The target is a DUF2963 domain-containing protein from Paulownia witches'-broom phytoplasma.

Target sequence: MYSYDGKTIYSITEYDSKTRNLIKKTLYYSNGKISYITEYNPQTGNEIKYIAYKKDGKTIDSIIEYDPQIENRTKYTLYNSDGTIKMVQTF

Starting nanobody, numbered sequentially along the chain: QVQLQESGGGLVQAGGSLRLSCAASGRTSLLLTAGWFRQAPGKEREFVATIGLLSGDTYYTDSVKGRFTISRDNAKNTVYLQMNSLKPDDTAVYYCAAHRYPSYDYDNEDFYDYWGQGTQVTVSS

All structures and binding effects here are model predictions, and experiments might show something different.

Is Leu54Ile/Ser103Leu expected to increase the binder's affinity for the target? No; a large decrease is expected relative to the parent, meaning the best design so far, here the starting nanobody. In the parent, Leu54 in CDR2 rests against target Tyr76, while Ser103 in CDR3 only grazes target Ser35, Tyr50 and Ala52. The candidate cannot be placed reliably on the target. Leucine may be too bulky for position 103, but the altered branching at 54 could also be responsible.

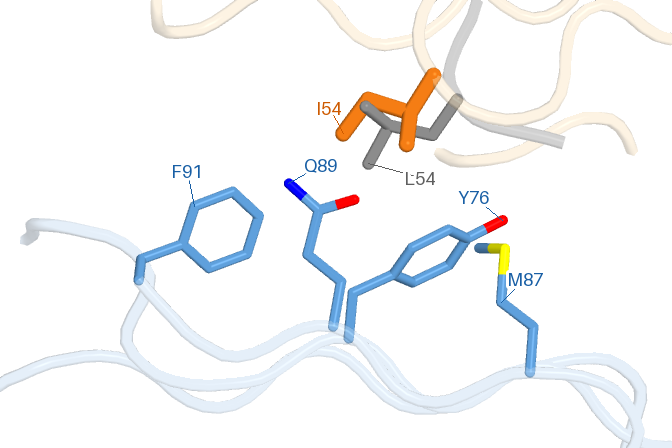
Leu54Ile, with the old side chain in gray, the new one in orange, and target Tyr76, Met87, Gln89 and Phe91 in blue. These views use one predicted model apiece and draw its polar contacts as dashes; the description keeps to bonds found in a majority of the models.

True or false: the Asp105Glu candidate is predicted to bind less tightly than the parent. True, its modelled binding is weaker. This CDR3 residue keeps its negative charge and its contact with target Tyr29. Nearby, binder Tyr104 gains a hydrogen bond to target Lys54, but binder Pro102 loses its packing against target Ser62 and Tyr76. The longer side chain may shift the loop at a net cost.

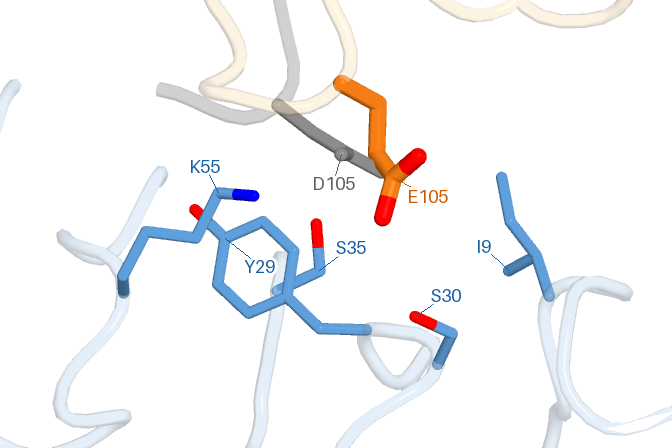
Asp105Glu, shown with target Tyr29, Ser30 and Lys55.

Your budget covers only candidates predicted to improve binding. Does Asn108Arg qualify? It doesn't; predicted binding goes down. Asn108 in CDR3 has no lasting contact with the target, and arginine merely brushes target Ile9. Binder Tyr104 gains packing against target Tyr29, but binder Pro102 again loses its hold on target Ser62 and Tyr76. The added charge forms no salt bridge that might compensate.

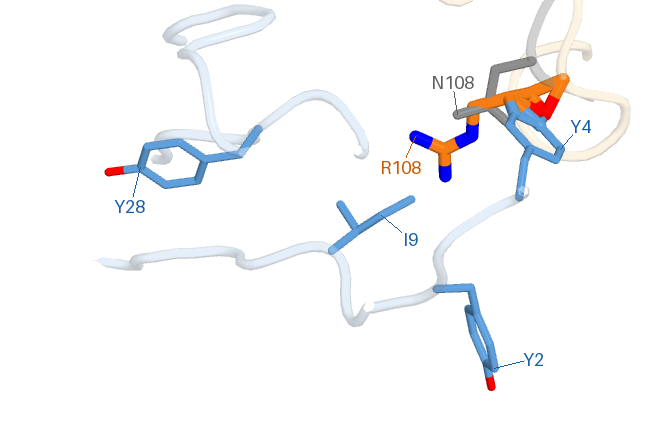
Asn108Arg, shown with target Tyr2, Tyr4, Ile9 and Tyr28.

Is Arg27Ala/Leu30Phe/Ser103Val/Tyr104Gly expected to raise affinity? No; a decrease is expected. In CDR1, position 27 stays out of contact, while position 30 loses its backbone hydrogen bond to target Arg73. In CDR3, Val103 only skims target Asp61, and glycine removes the aromatic ring that lay against target Lys54 and Lys55. The backbone hydrogen bond from binder Pro102 to target Tyr50 also goes. A new salt bridge from binder Asp107 to target Lys55 apparently cannot offset these losses, though no single change can be blamed.

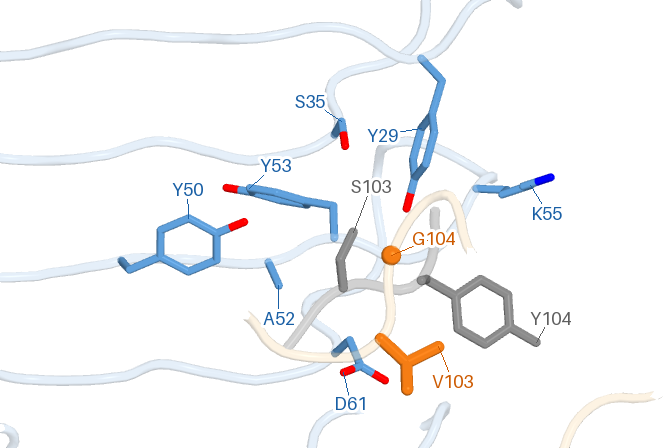
Tyr104Gly and Ser103Val, shown with target Tyr29, Tyr50, Lys55 and Asp61.

True or false: Leu30Asn/Leu32Gln/Tyr101Val/Ser103Tyr is predicted to weaken binding. True, and by a wide margin, with no dependable model of the complex. In the parent, Leu30 hydrogen bonds through its backbone to target Arg73, and Leu32, also in CDR1, lies against target Ile64 and Arg73. Tyr101 in CDR3 packs against target Tyr50 and hydrogen bonds to target Glu47. Valine has neither the ring nor the hydroxyl for that job, which is one plausible cause among several.

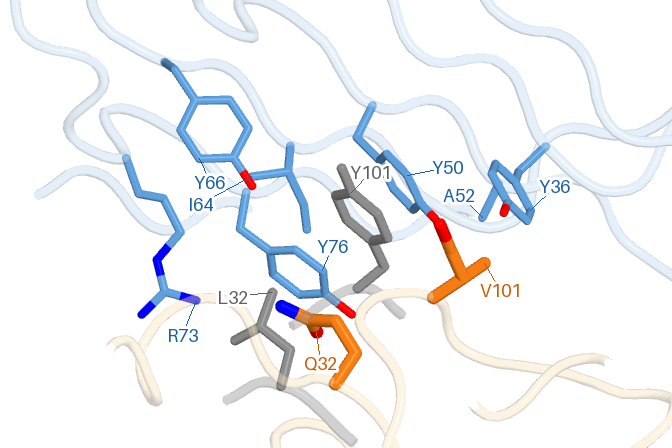
Tyr101Val and Leu32Gln, shown with target Tyr36, Tyr50, Ile64 and Arg73.

If only predicted improvements are worth making, does Ser55Asn qualify? It doesn't; computed binding falls. Ser55 in CDR2 lightly touches target Tyr76, Leu78 and Met87, and the larger asparagine settles against that leucine. However, the salt bridge from binder Asp57 to target Lys86 disappears, as does the packing of binder Pro102 against target Tyr76. Fitting a polar amide beside this mostly hydrophobic patch may displace more useful contacts.

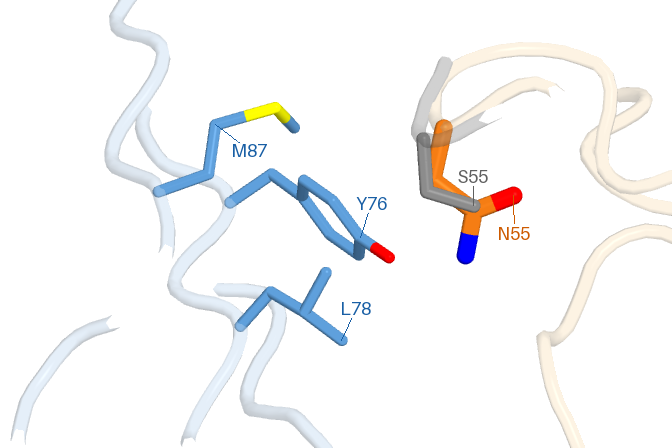
Ser55Asn, shown with target Tyr76, Leu78 and Met87.

Should we expect higher affinity from Arg27Trp/Tyr101Trp? No; a large drop is expected. Arg27 in CDR1 has no stable target contact to lose, whereas Tyr101 in CDR3 engages target Glu47 and Tyr50. Tryptophan is still aromatic, but it is larger and lacks the hydroxyl suited to bonding with glutamate. That makes position 101 the likelier cause, although the changes are not separated and the candidate has no trustworthy bound structure.

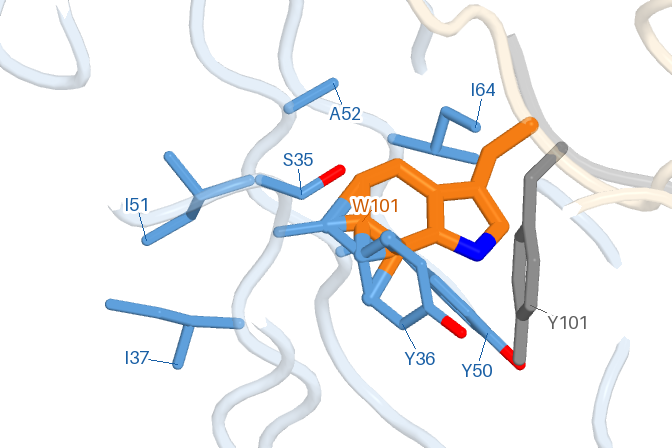
Tyr101Trp, shown with target Tyr36, Tyr50, Ala52 and Ile64.

True or false: Ser103Thr/Asp105Glu is predicted to bind less tightly than the parent. True, it is modelled as the weaker binder. In CDR3, Thr103 gives up serine's light contacts with target Ser35, Tyr50 and Ala52, while Glu105 stays against target Tyr29. Binder Tyr104 even gains a hydrogen bond to target Lys54 and packing against target Asp61, so the contacts do not readily explain the decline.

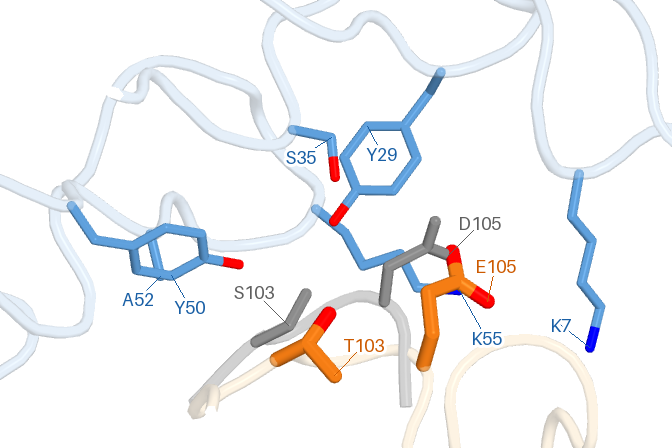
Asp105Glu and Ser103Thr, shown with target Tyr29, Ser35, Tyr50 and Lys55.

You can pay only for candidates expected to bind better. Does Pro102Phe qualify? It does; predicted binding goes up, and this candidate becomes the parent. Proline at this CDR3 position lay against target Tyr50, Ser62, Ile64 and Tyr76. Phenylalanine keeps the backbone hydrogen bond to target Tyr50 but leans on target Asp61 instead. Binder Tyr101 and Ser103 now both reach target Tyr36, and Ser103 hydrogen bonds to target Ser35. The loop seems to sit better on the target's strands, outweighing the contacts that binder Leu30 and Leu32 lose with target Arg73.

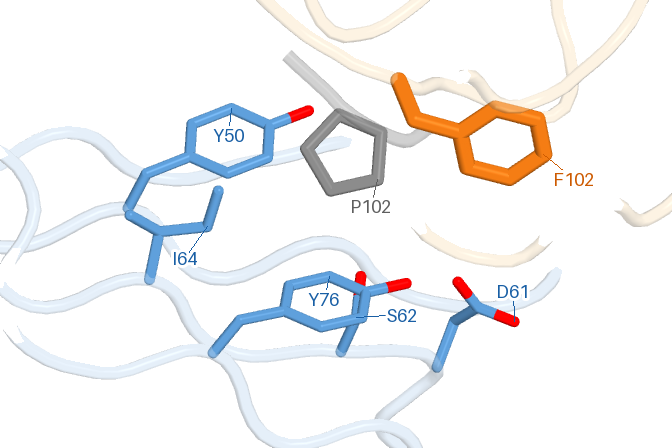
Pro102Phe, shown with target Tyr50, Asp61, Ser62, Ile64 and Tyr76.

Is Leu31Tyr/Leu54Val/Tyr101Met/Asp110Tyr expected to increase affinity over the new parent? No; a steep decrease is expected. Position 31 in CDR1 still only grazes target Arg73, and the shorter Val54 in CDR2 keeps target Tyr76 but loses target Phe91. In CDR3, Met101 still lies against target Tyr36 and Tyr50, but the packing and hydrogen bond with target Glu47 are gone. These losses probably outweigh the new contacts of binder Tyr110 with target Lys7 and Ile9.

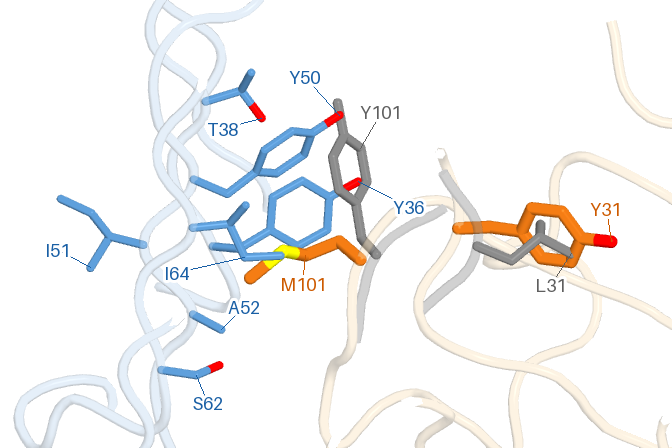
Tyr101Met and Leu31Tyr, shown with target Tyr36, Thr38, Tyr50 and Ile64.

True or false: Phe102Met is predicted to loosen binding. True, its modelled binding is far weaker. The CDR3 backbone still hydrogen bonds to target Tyr50, but methionine loses the ring's contact with target Asp61, and binder Ser103 no longer packs against target Tyr36. This suggests that phenylalanine's benefit comes from its flat, rigid shape, and that simply replacing proline with a hydrophobic residue is not enough.

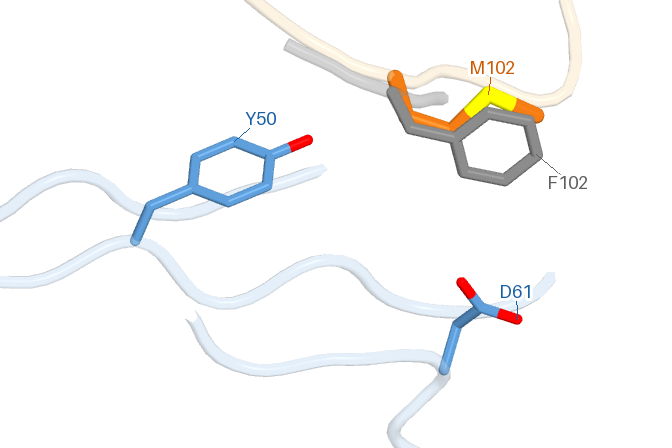
Phe102Met, shown with target Tyr50 and Asp61.

With funds only for predicted gains, does Leu32Gln/Phe102Val/Ser103Leu/Asp110Tyr make the cut? It doesn't; computed binding falls sharply, and no reliable bound arrangement emerges. In the parent, Leu32 in CDR1 meets target Ile64, while Asp110 in CDR3 hardly reaches target Met1. The other changes remove the ring resting on target Asp61 and the hydroxyl bonded to target Ser35. Disrupting that stretch of CDR3 is a reasonable explanation, though the individual effects are unknown.

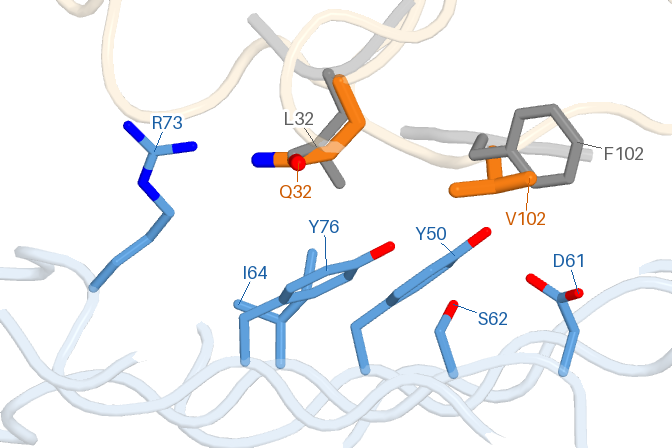
Phe102Val and Leu32Gln, shown with target Tyr50, Asp61, Ile64 and Arg73.

Is Asn108Arg expected to increase affinity now that the parent carries Phe102? No; essentially no change is expected, and the parent stays. Where asparagine made no steady contact, this CDR3 arginine hydrogen bonds to the backbone of target Lys7. The bond may only repay the cost of ordering a long, well-solvated side chain. The same change was unfavorable in the starting nanobody, so its effect appears to depend on the surrounding loop.

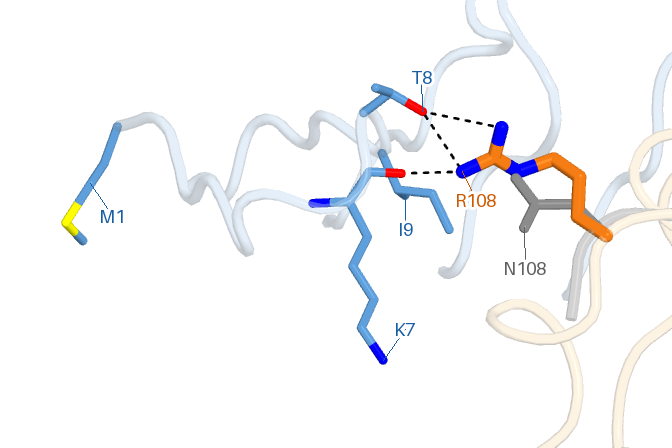
Asn108Arg, shown with target Met1, Lys7, Thr8 and Ile9.

True or false: Ser29Asn/Leu32Asn/Gly52Arg/Asn108Leu is predicted to bind less tightly than the parent. False; it is predicted to bind more tightly, and all four changes carry forward. Gly52 in CDR2 had no steady contact, but arginine forms a salt bridge with target Asp61 and a hydrogen bond to target Ser62. In CDR1, Asn29 preserves the backbone hydrogen bond to target Arg73, while Asn32 largely withdraws from target Ile64. Leu108 in CDR3 stays off the target.

Elsewhere, binder Leu31 and Leu54 pick up contacts with target Arg73, and binder Asp105 forms a salt bridge with target Lys55. Pairing arginine with an acidic target residue is an appealing explanation for the gain, but that change is not tested alone.

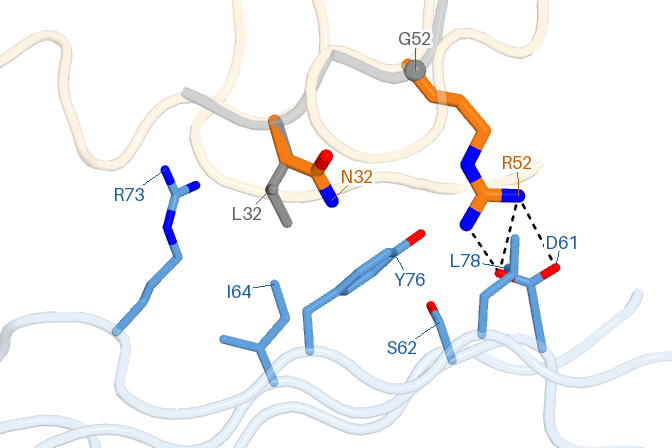
Gly52Arg and Leu32Asn, shown with target Asp61, Ser62, Ile64 and Arg73.

The budget is reserved for better predicted binders. Does Asp105Glu/Phe111Leu qualify? It qualifies; modelled binding rises, and this candidate becomes the parent. Both changes lie in CDR3. Glu105 gives up the salt bridge with target Lys55 but stays against target Tyr29, and its longer side chain hydrogen bonds to both the backbone and side chain of target Ser30. Leu111 makes hydrophobic contact with target Ile9, which phenylalanine only brushed, although binder Ser103 slips off target Tyr36. Asp105Glu alone was unfavorable in the starting nanobody, so the gain may reflect Leu111, the changes adopted since, or both.

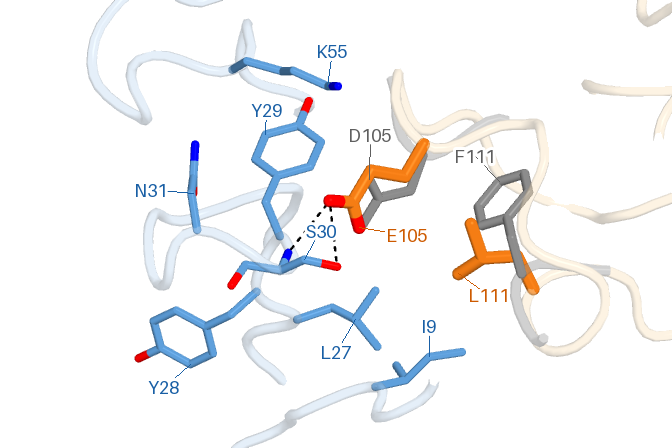
Asp105Glu and Phe111Leu, shown with target Ile9, Tyr29, Ser30 and Lys55.

Is Asn32Leu/Asp57Ile expected to increase affinity? No; it is expected to stay about the same, and neither change is kept. Restoring leucine in CDR1 firms up faint contacts with target Tyr50 and Ile64. In CDR2, Ile57 just reaches target Leu78 and Lys86, where aspartate no longer had a steady partner. Meanwhile binder Arg52 loses its hydrogen bond to target Ser62, and binder Leu54 loses contact with target Ile64. The gains and losses plausibly cancel.

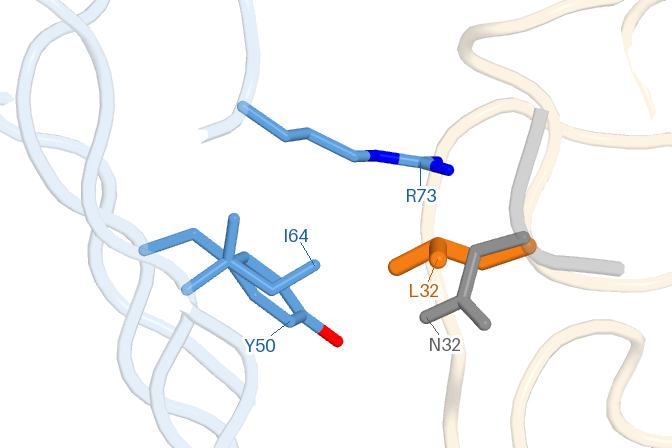
Asn32Leu, shown with target Tyr50, Ile64 and Arg73.

True or false: Asn32Asp is predicted to bind less tightly than the parent. True, computed binding weakens, so asparagine stays. Asn32 in CDR1 sits lightly against target Tyr50 and Ile64, whereas aspartate only skims target Arg73 and forms no salt bridge. The two side chains are nearly the same size, so the likely cost is an unpaired charge beside a hydrophobic surface.

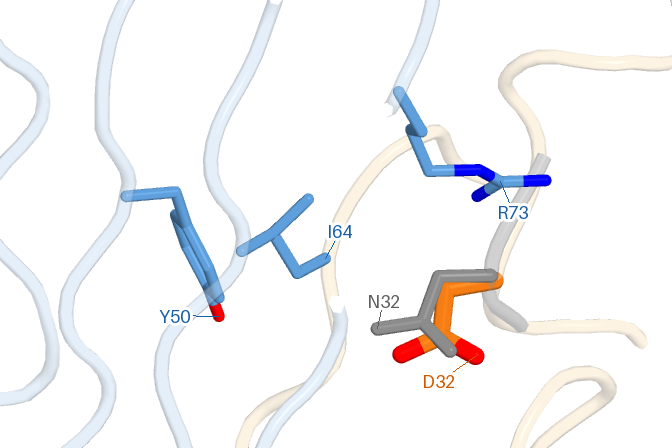
Asn32Asp, shown with target Tyr50, Ile64 and Arg73.

The best design overall carries Ser29Asn/Leu32Asn/Gly52Arg/Pro102Phe/Asp105Glu/Asn108Leu/Phe111Leu. It is predicted to bind far better than the starting nanobody, and its interface is modelled with confidence.

Final sequence: QVQLQESGGGLVQAGGSLRLSCAASGRTNLLNTAGWFRQAPGKEREFVATIRLLSGDTYYTDSVKGRFTISRDNAKNTVYLQMNSLKPDDTAVYYCAAHRYFSYEYDLEDLYDYWGQGTQVTVSS

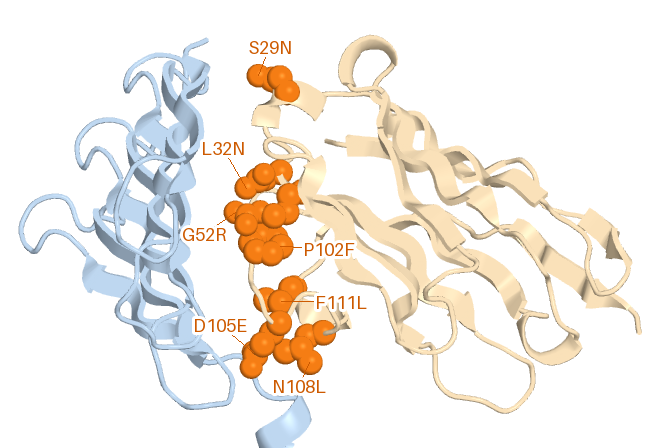
The whole final complex, with the target in pale blue, the binder in pale orange, and side chains that differ from the start as orange spheres.

Against this target, the predictions favor an aromatic CDR3 laid across the tyrosine-rich strands. Binder Tyr101 packs against target Tyr36, Thr38 and Tyr50 and hydrogen bonds to target Glu47. Phenylalanine is the preferred residue of those tried at 102, with direct support from single changes, even though its only clear contact in the final model is the backbone bond to target Tyr50. A small serine at 103 bonds to target Ser35, and tyrosine at 104 engages target Tyr29, Lys54, Lys55 and Asp61.

Around this core, the predictions favor charged side chains with definite partners: binder Arg52 with target Asp61 and Ser62, binder Arg100 with target Glu47 and Glu71, and binder Glu105 with target Ser30. Leucine suits position 54, against target Ile64, Arg73, Tyr76 and Phe91, and position 111, against target Ile9. CDR1 holds target Arg73 through the backbone at 29 and 31. Binder Arg52, Glu105 and Leu111 were all adopted in combined changes, so their separate worth is uncertain.

The predictions argue against methionine at 102 and aspartate at 32, and, in the starting background, asparagine at 55. Arginine at 108 brings no gain in either setting tried. Every candidate that replaces binder Leu54, Tyr101, Ser103 or Tyr104 is predicted to bind more weakly, though always alongside other changes, so keeping those residues is the cautious choice.